# Reviewing a nanobody against the Phe52 loop of a cysteine-rich DPF motif protein

The target is cysteine-rich DPF motif domain-containing protein 1 from Cicadellinae. The site poses a mixed chemical problem. Phe52 sits in a proline-rich loop, greasy and exposed, with acidic Asp50 on one side and basic Lys56 and Arg57 on the other. Nearby, the loop from Gln76 to Asp79 offers mostly backbone and one acid. A binder has to cover an aromatic ring while satisfying charges and backbone polar groups around it.

Structures and binding effects here are all computed by a prediction model; none has been measured in a laboratory.

Target sequence: MSEKSSAEVETRPEFQCTVCGLSEIYDYKGKQPPFSKLINLANECYIMKDPFSPPKRGQFLVLGSDCVLCRKPFCQGADCSFYYIDFYCLQCALKNIGLFPSQLHEILCKRKK

The binder is a nanobody, numbered sequentially along the chain shown. It is the first parent sequence.

Starting binder sequence: DVQLVESGGGSVQAGGSLRLSCAASGRISDLDDAAWFRQAPGKEREFVVAIKLSDGSASYADSVKGRFTISVDNAKDTVYLQMNSLKPEDTAVYYCAARRWDYRYFRYTYYWGLGTQVTVSS

Computed backbone of the complex, before any changes:
Amino acid sequence: MSEKSSAEVETRPEFQCTVCGLSEIYDYKGKQPPFSKLINLANECYIMKDPFSPPKRGQFLVLGSDCVLCRKPFCQGADCSFYYIDFYCLQCALKNIGLFPSQLHEILCKRKK
Amino acid sequence: DVQLVESGGGSVQAGGSLRLSCAASGRISDLDDAAWFRQAPGKEREFVVAIKLSDGSASYADSVKGRFTISVDNAKDTVYLQMNSLKPEDTAVYYCAARRWDYRYFRYTYYWGLGTQVTVSS
């Protein structure tokens, strides 16, 4: 539940997963959410404030990231994402399976189903 | 999936007490967190308190700390809000909320009650 309303028509604070279609308004995109003291993320992520966080606590939820190959947003769901050093959307991971060690190929192929 | 039903609202004079109940349709032990929110007329919904169901740790908004207490009865699958030393500023519709972590989608599923009115008169 976001209390922010955009007055600017060009601004689109909406995250939409290109794999499953999950759509949410996000509060921050980056590696260091300004409302959390603890986190320096390895990759830029789409972040929303945690509605169950007390106002001063600054807790947050990660919605997803941009794929390192196609640069499109995707969520953390098991059917949408694959992590190996960087974050990949599942489609790009499958298309580029040769980038990964052969030990991971069986895992990737099972997740397609 | 899970339905939350609040009860216990009503009218009370300033300085009085009320206890709100939030009954869950399923096992409350299957949820991760529960919370109370409130919304006064013309204002945005605001956080009142949240509790982690795994260990009972609770976090209160500054405006209610020391006056309100959240508790859980796992046997009755019910969350309570004990409200003491009530002030006219506490007048609002109170909403019970809960959430469960969805391991498939790596996000929370949220459940909201319909609310119960609390009116505190001076």
């Amino acid at each position: 539940m976001s209390e922010k309303s955009s007055a600017e028509v060009e601004t689109r604070p909406e995250f939409q997963c290109t794999v499953c279609g999950l759509s949410e308004i996000y509060d921050y995109k980056g590696k260091q959410p300004p409302f959390s003291k603890l986190i320096n993320l390895a990759n830029e992520c789409y972040i929303m404030k945690d509605p169950f966080s007390p106002p001063k606590r600054g807790q947050f939820l990660v919605l997803g990231s941009d794929c390192v190959l196609c640069r499109k947003p995707f969520c953390q769901g098991a059917d949408c994402s694959f992590y190996y050093i960087d974050f990949y959307c599942l489609q790009c991971a499958l298309k580029n399976i040769g980038l990964f060690p052969s030990q991971l190929h069986e895992i990737l192929c099972k997740r397609k189903k | 999936d899970v339905q939350l039903v609040e009860s216990g609202g009503g009218s009370v004079q300033a300085g009085g007490s009320l206890r709100l109940s939030c009954a869950a349709s399923g096992r409350i032990s299957d949820l991760d967190d529960a919370a109370w929110f409130r919304q006064a007329p013309g204002k945005e919904r605001e956080f009142v308190v949240a509790i982690k169901l795994s260990d009972g740790s609770a976090s209160y908004a500054d405006s209610v700390k020391g006056r309100f207490t959240i508790s859980v009865d796992n046997a009755k699958d019910t969350v309570y809000l004990q409200m003491n030393s009530l002030k006219p500023e506490d007048t609002a519709v109170y909403y019970c909320a809960a959430r469960r972590w969805d391991y498939r989608y790596f996000r929370y599923t949220y459940y909201w009650g319909l609310g119960t009115q609390v009116t505190v008169s001076s």

Step 1. The changes are Ala97→Lys and Arg99→Met, both in CDR3. In the parent sequence, Ala97 packs against target Phe52, while Arg99 pairs with target Asp50 and also lies against Phe52. Ala97→Lys with Arg99→Met — predicted effect: strongly unfavorable for binding. The model no longer settles on a placement, so no new contacts can be read. Methionine cannot answer the charge of Asp50, which may contribute, but the two changes are not separated. The parent sequence stays.

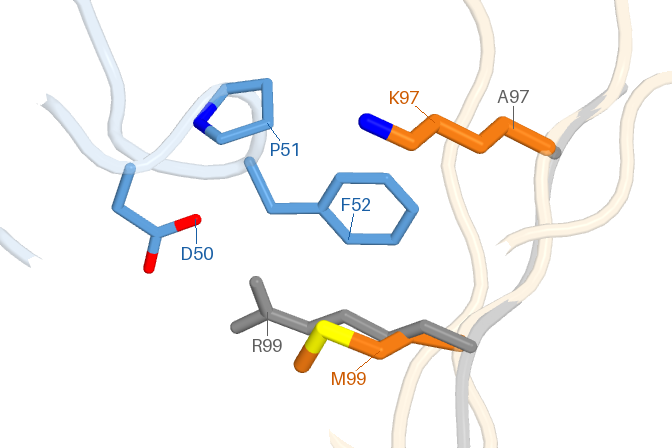
Binder changes Arg99→Met and Ala97→Lys near target Asp50, Pro51 and Phe52, with old side chains gray, new ones orange and target residues blue, laid onto the earlier pose. The close-ups each come from a single predicted structure, whose polar contacts are dashed; some don't hold up in repeat predictions, and the text doesn't count them.

Step 2. The changes are Arg99→Val and Arg107→Leu in CDR3. Arg99 holds the same Asp50 and Phe52 contacts, and Arg107 packs on target Leu22. From what the model says, this pair likely diminishes binding, and by a wide margin. Again the pose is lost. Valine, like methionine, has no charge to offer Asp50, a plausible but unproven reason, since Arg107 changes too. The parent sequence stays.

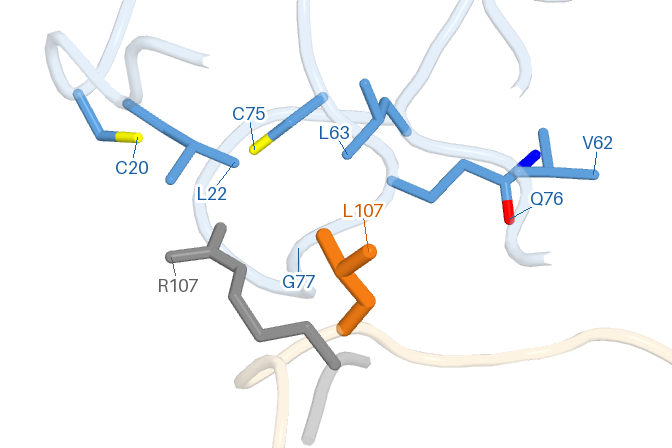
Binder change Arg107→Leu beside target residues including Leu22, Leu63 and Cys75.

Step 3. The single change is Tyr105→Ser in CDR3. Tyr105 only grazes target Gly77. It is binding to the target that is assessed for the Tyr105→Ser variant; the variant is predicted to bind more strongly than the parent sequence, by a plain margin. Residue 105 now forms a backbone-to-backbone hydrogen bond with Gly77, which probably accounts for the gain. Ser105 is carried forward in the new parent sequence.

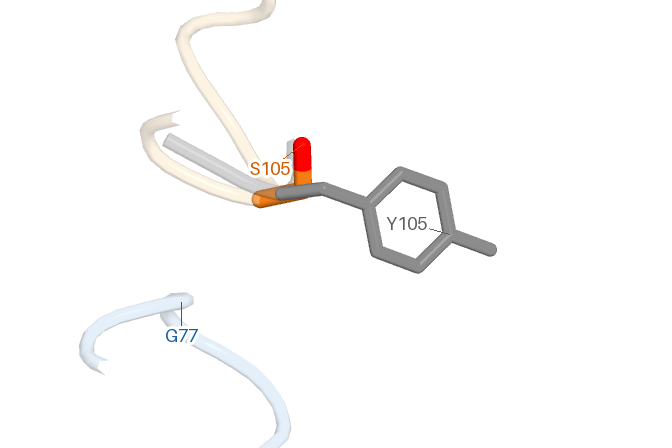
Binder change Tyr105→Ser next to target Gly77.

Step 4. The changes are Ser105→Leu and Phe106→Tyr. Ser105 has its backbone bond to Gly77; Phe106 packs on target Gln76 and Gly77, and its backbone hydrogen-bonds to Gln76. The Ser105→Leu and Phe106→Tyr changes together are predicted to be neutral for binding. Leu105 lightly touches Gln76 and Gly77, and Tyr106 packs on Gln76, but both hydrogen bonds disappear. The contacts do not explain why that costs nothing. The parent sequence keeps Ser105 and Phe106.

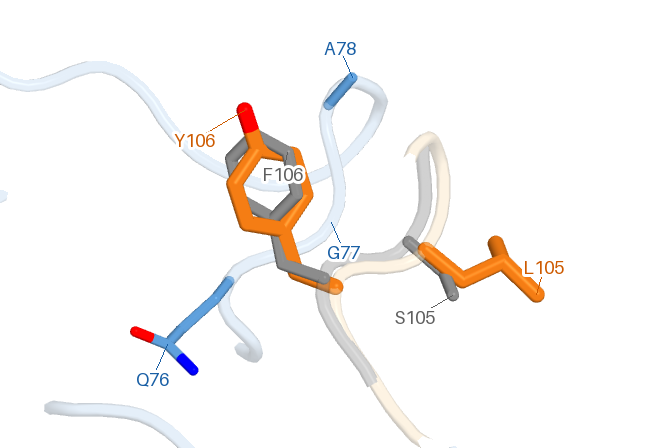
Binder changes Phe106→Tyr and Ser105→Leu near target Gln76, Gly77 and Ala78.

Step 5. The changes are Arg99→Asn and Tyr110→Asp in CDR3. Arg99 pairs with Asp50 and covers Phe52; Tyr110 packs on target Pro51 and Phe52. Arg99→Asn with Tyr110→Asp — predicted effect: strongly unfavorable for binding. No dependable placement remains. Aspartate brings negative charge to a greasy surface close to Asp50, a likely handicap, though the loss of Arg99 could matter as much. The parent sequence stays.

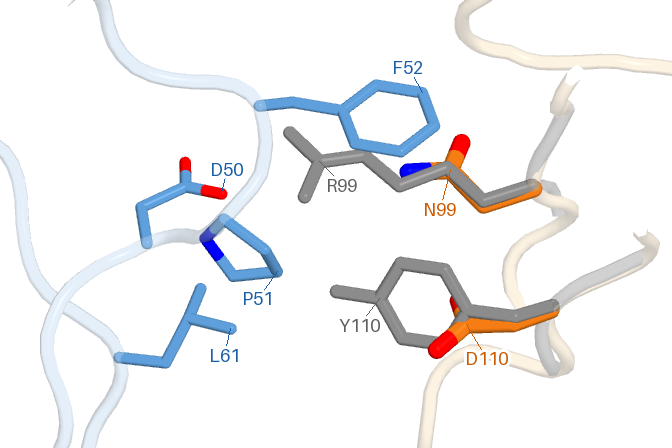
Binder changes Tyr110→Asp and Arg99→Asn, laid onto the earlier pose near target Asp50, Pro51, Phe52 and Leu61.

Step 6. The changes are Arg99→Tyr and Tyr108→Trp. Arg99 has its usual two partners, Asp50 and Phe52, and Tyr108 packs on target Leu61. From what the model says, the pair likely diminishes binding, again severely. The placement is uncertain, so neither new ring can be assigned a contact. Tyrosine is aromatic but uncharged, so it cannot replace the salt bridge to Asp50; that is one possible reason. The parent sequence stays.

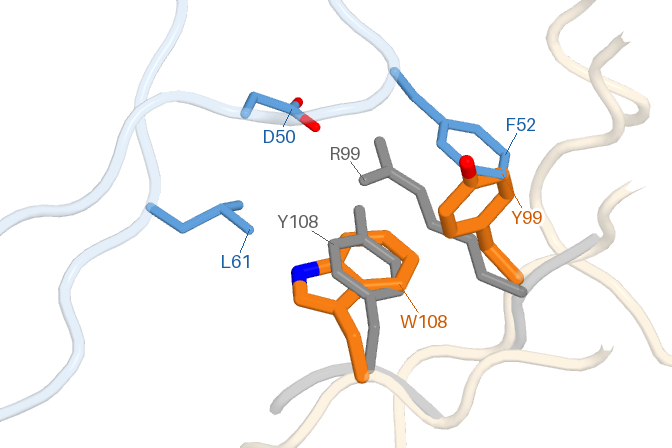
Binder changes Arg99→Tyr and Tyr108→Trp, laid onto the earlier pose near target Asp50, Phe52 and Leu61.

Step 7. The changes are Ala35→Gln in CDR1 and Arg104→Lys in CDR3. Ala35 packs on Phe52. Arg104 forms a backbone-to-backbone hydrogen bond with target Ala78 and a salt bridge with target Asp79, though it lies near like-charged Lys113. It is binding to the target that is assessed for this double variant; it is predicted to bind far less strongly than the parent sequence. The model cannot place it with confidence. Lysine keeps the positive charge, so the larger, polar glutamine beside Phe52 is a reasonable suspect, but no more than that. The parent sequence stays.

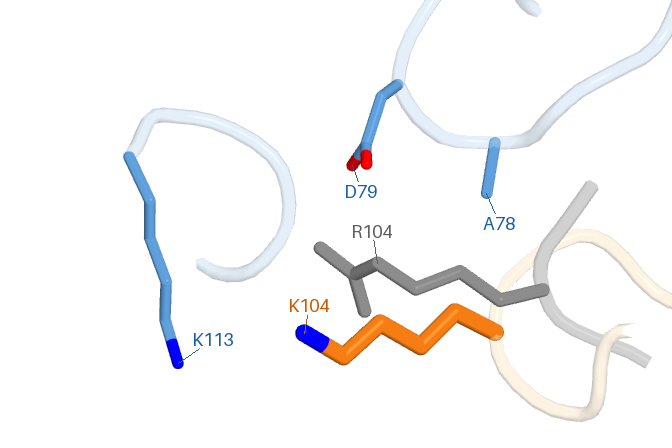
Binder change Arg104→Lys near target Ala78, Asp79 and Lys113.

Step 8. The single change is Ala50→Leu in CDR2, where Ala50 only brushes Phe52. The Ala50→Leu change is predicted to hurt binding, by a plain margin. Leu50 does pack on Phe52, and binder Trp112 joins it, while Phe47 loses its contact with target Ser53 and Ser59 loses its packing on target Pro54. These exchanges do not clearly explain the decline. The parent sequence keeps Ala50.

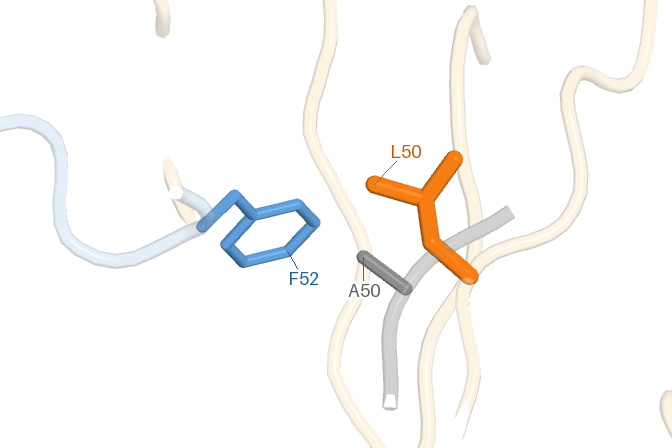
Binder change Ala50→Leu facing target Phe52.

Step 9. The changes are Ala34→Leu in CDR1 and Ser105→His in CDR3. Ala34 barely meets Phe52, and Ser105 holds its backbone bond to Gly77. Ala34→Leu with Ser105→His — predicted effect: plainly unfavorable for binding. Leu34 still makes only slight contact, and His105 lightly touches target Cys20, Gln76 and Gly77 without the hydrogen bond. That loss may contribute, but step 4 shows the same loss without a penalty. The parent sequence stays.

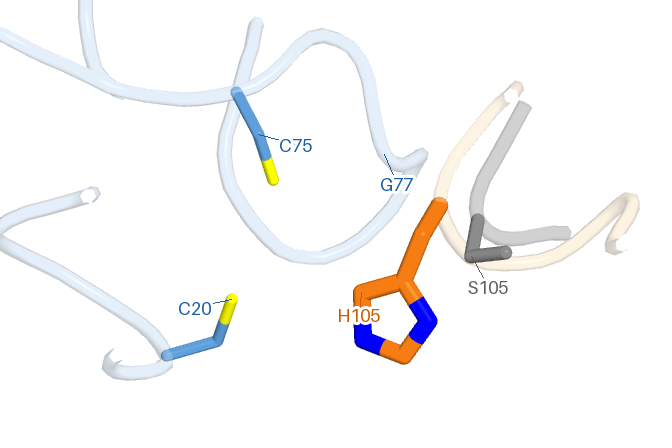
Binder change Ser105→His near target Cys20, Cys75 and Gly77.

Step 10. The changes are Ala50→Leu, tried again, and Phe106→Arg. Ala50 grazes Phe52; Phe106 packs on Gln76 and Gly77 and bonds to Gln76 through its backbone. From what the model says, the pair likely enhances binding, by a plain margin. Leu50 and Trp112 pack on Phe52, though Phe47 loses contacts there and at Ser53. Arg106 keeps the backbone bond, adds a side-chain hydrogen bond to the backbone of Gln76, and reaches Ala78, despite nearby like-charged target Arg111. Since Ala50→Leu alone looked worse in step 8, Arg106 appears to make the difference in this setting, probably through its added polar contact. Leu50 and Arg106 both enter the new parent sequence.

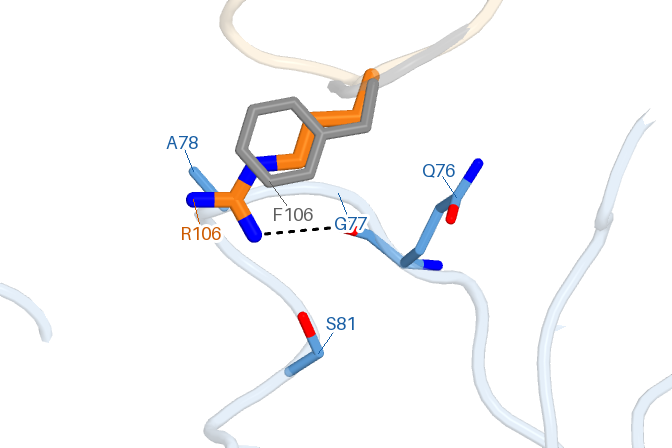
Binder change Phe106→Arg near target Gln76, Gly77, Ala78 and Ser81.

Step 11. The single change is Ser59→Trp in CDR2, where Ser59 slightly touches Pro54. It is binding to the target that is assessed for the Ser59→Trp variant; the variant is predicted to bind about as strongly as the parent sequence. Trp59 packs on Pro54 and Arg57, yet the larger aromatic surface brings no expected gain, and the contacts do not say why. The parent sequence keeps Ser59.

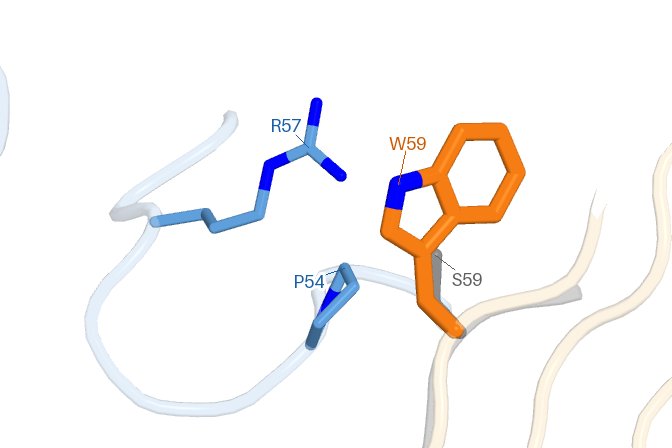
Binder change Ser59→Trp beside target Pro54 and Arg57.

Step 12. The changes are Leu50→Asp and Arg106→Met. Leu50 packs on Phe52, and Arg106 holds Gln76 by both backbone and side chain. The two changes together are predicted to hurt binding badly. Asp50 of the binder merely skims Phe52 and Pro54, Trp112 leaves Phe52, and Met106 packs on Gln76 without either hydrogen bond. A charged group facing an aromatic ring and the lost polar contacts are both plausible causes; the pair cannot divide the blame. The parent sequence stays.

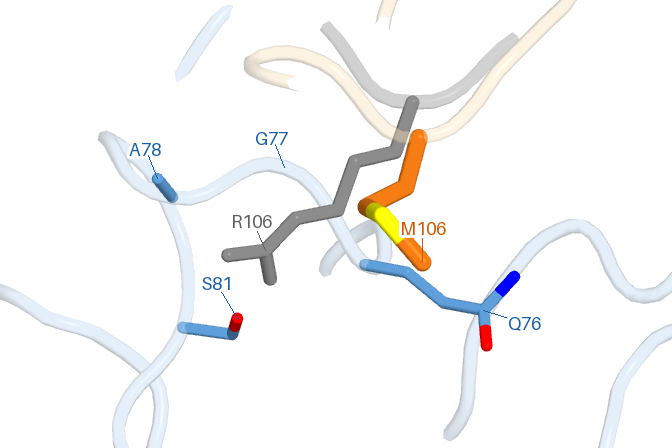
Binder change Arg106→Met near target Gln76, Gly77, Ala78 and Ser81.

Step 13. The changes are Arg107→Lys and Tyr110→Ser. Arg107 packs on Leu22, and Tyr110 on Pro51 and Phe52. Arg107→Lys with Tyr110→Ser — predicted effect: plainly unfavorable for binding. Lys107 still packs on Leu22, but Ser110 scarcely reaches Phe52; Asp33 also leaves Phe52, and Arg106 loses its hydrogen bonds to Gln76. Serine, small and polar, probably covers the greasy patch poorly, though Lys107 is not excluded as a cause. The parent sequence stays.

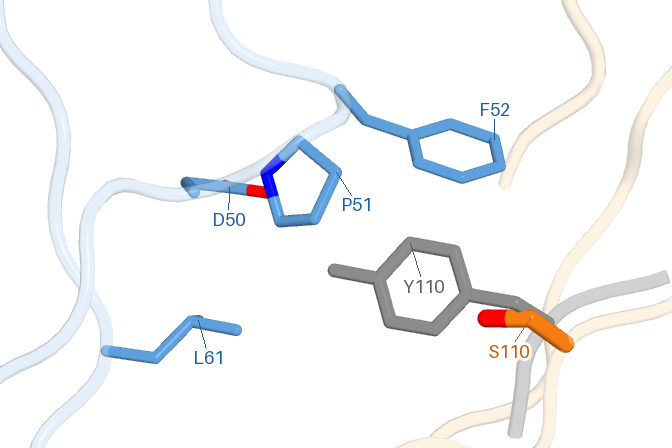
Binder change Tyr110→Ser near target Asp50, Pro51, Phe52 and Leu61.

Step 14. The changes are Ser105→Lys and Tyr110→Val. Ser105 has its backbone bond to Gly77; Tyr110 covers Pro51 and Phe52. From what the model says, the pair likely enhances binding, by a plain margin. Lys105 preserves the backbone bond, and Val110 still packs on Phe52, although contact with Pro51 and that of Trp112 with Phe52 are lost. Valine's hydrophobic character suits Phe52, but which change brings the gain is unresolved. Lys105 and Val110 are carried forward in the new parent sequence.

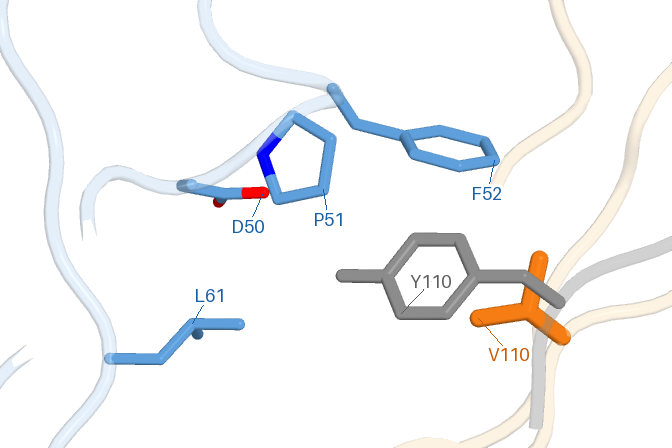
Binder change Tyr110→Val near target Asp50, Pro51, Phe52 and Leu61.

Step 15. The changes are Leu50→Met and Arg104→Tyr. Leu50 packs on Phe52; Arg104 has its backbone bond to Ala78 and salt bridge with Asp79. It is binding to the target that is assessed for this double variant; it is predicted to bind about as strongly as the parent sequence. Met50 still packs on Phe52. Tyr104 keeps the backbone bond and trades the salt bridge for a hydrogen bond to Asp79, a swap that may explain the balance. The parent sequence keeps Leu50 and Arg104.

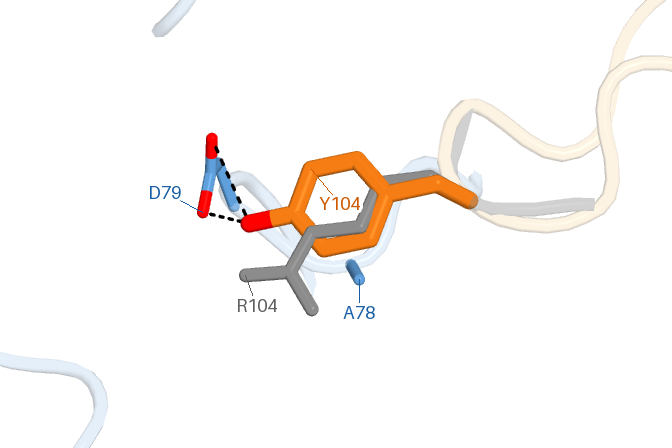
Binder change Arg104→Tyr near target Ala78 and Asp79.

Step 16. The changes are Ala98→Arg and Arg99→Asn in CDR3. Ala98 just reaches Phe52, while Arg99 pairs with Asp50 and packs on Phe52. The two changes together are predicted to hurt binding severely. The model gives no trustworthy placement. Asparagine lacks the charge to pair with Asp50, and Arg98 evidently does not make up for it, though its own bulk may also do harm. The parent sequence stays.

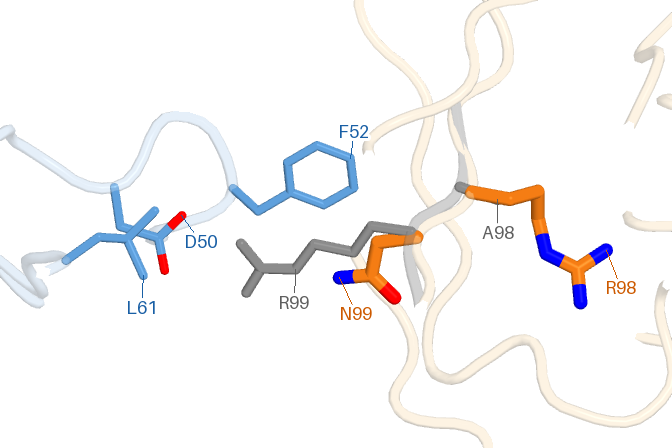
Binder changes Arg99→Asn and Ala98→Arg, laid onto the earlier pose near target Asp50, Phe52 and Leu61.

The best design overall is therefore the parent sequence from step 14. It differs from the start by Ala50→Leu, Tyr105→Lys, Phe106→Arg and Tyr110→Val, and is predicted to bind far better than the start.

Final binder sequence: DVQLVESGGGSVQAGGSLRLSCAASGRISDLDDAAWFRQAPGKEREFVVLIKLSDGSASYADSVKGRFTISVDNAKDTVYLQMNSLKPEDTAVYYCAARRWDYRKRRYTVYWGLGTQVTVSS

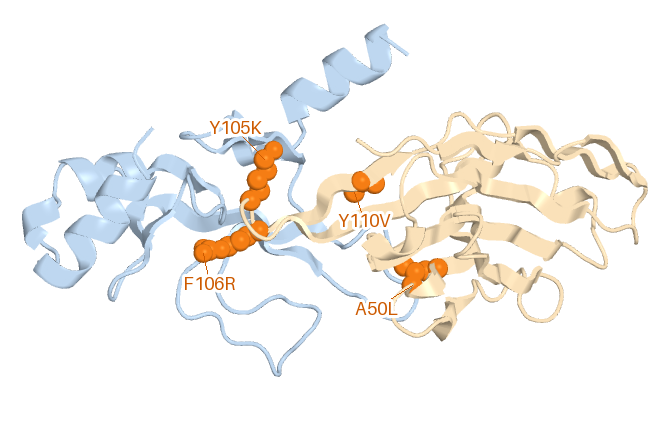
The whole final complex, with the target pale blue, the binder pale orange and the side chains that differ from the start shown as orange spheres.

What this target wants, as far as the predictions favor anything, is a greasy cover over Phe52 with matched charges around it. Arg99 looks central: methionine, valine, asparagine and tyrosine all accompany a lost pose, although always beside a second change, and lysine is untested there. Position 110 favors a hydrophobic side chain, with valine or tyrosine preferable to serine or aspartate. Position 50 accepts leucine or methionine when Arg106 is present, while aspartate is best avoided. Small alanines at 35, 97 and 98 seem the safer choice, but their replacements were never tested alone.

Along the Gln76 to Asp79 loop, the predictions favor polar reach. Arg106 can bond to the backbone of Gln76, and position 105 does well with serine or lysine, which keep the backbone bond to Gly77. At 104, arginine or tyrosine can engage Asp79. Elsewhere, extra bulk is no guarantee: tryptophan at 59 gains contacts but no predicted strength. Asp62, which forms a salt bridge with target Lys56, was never varied and is sensibly kept.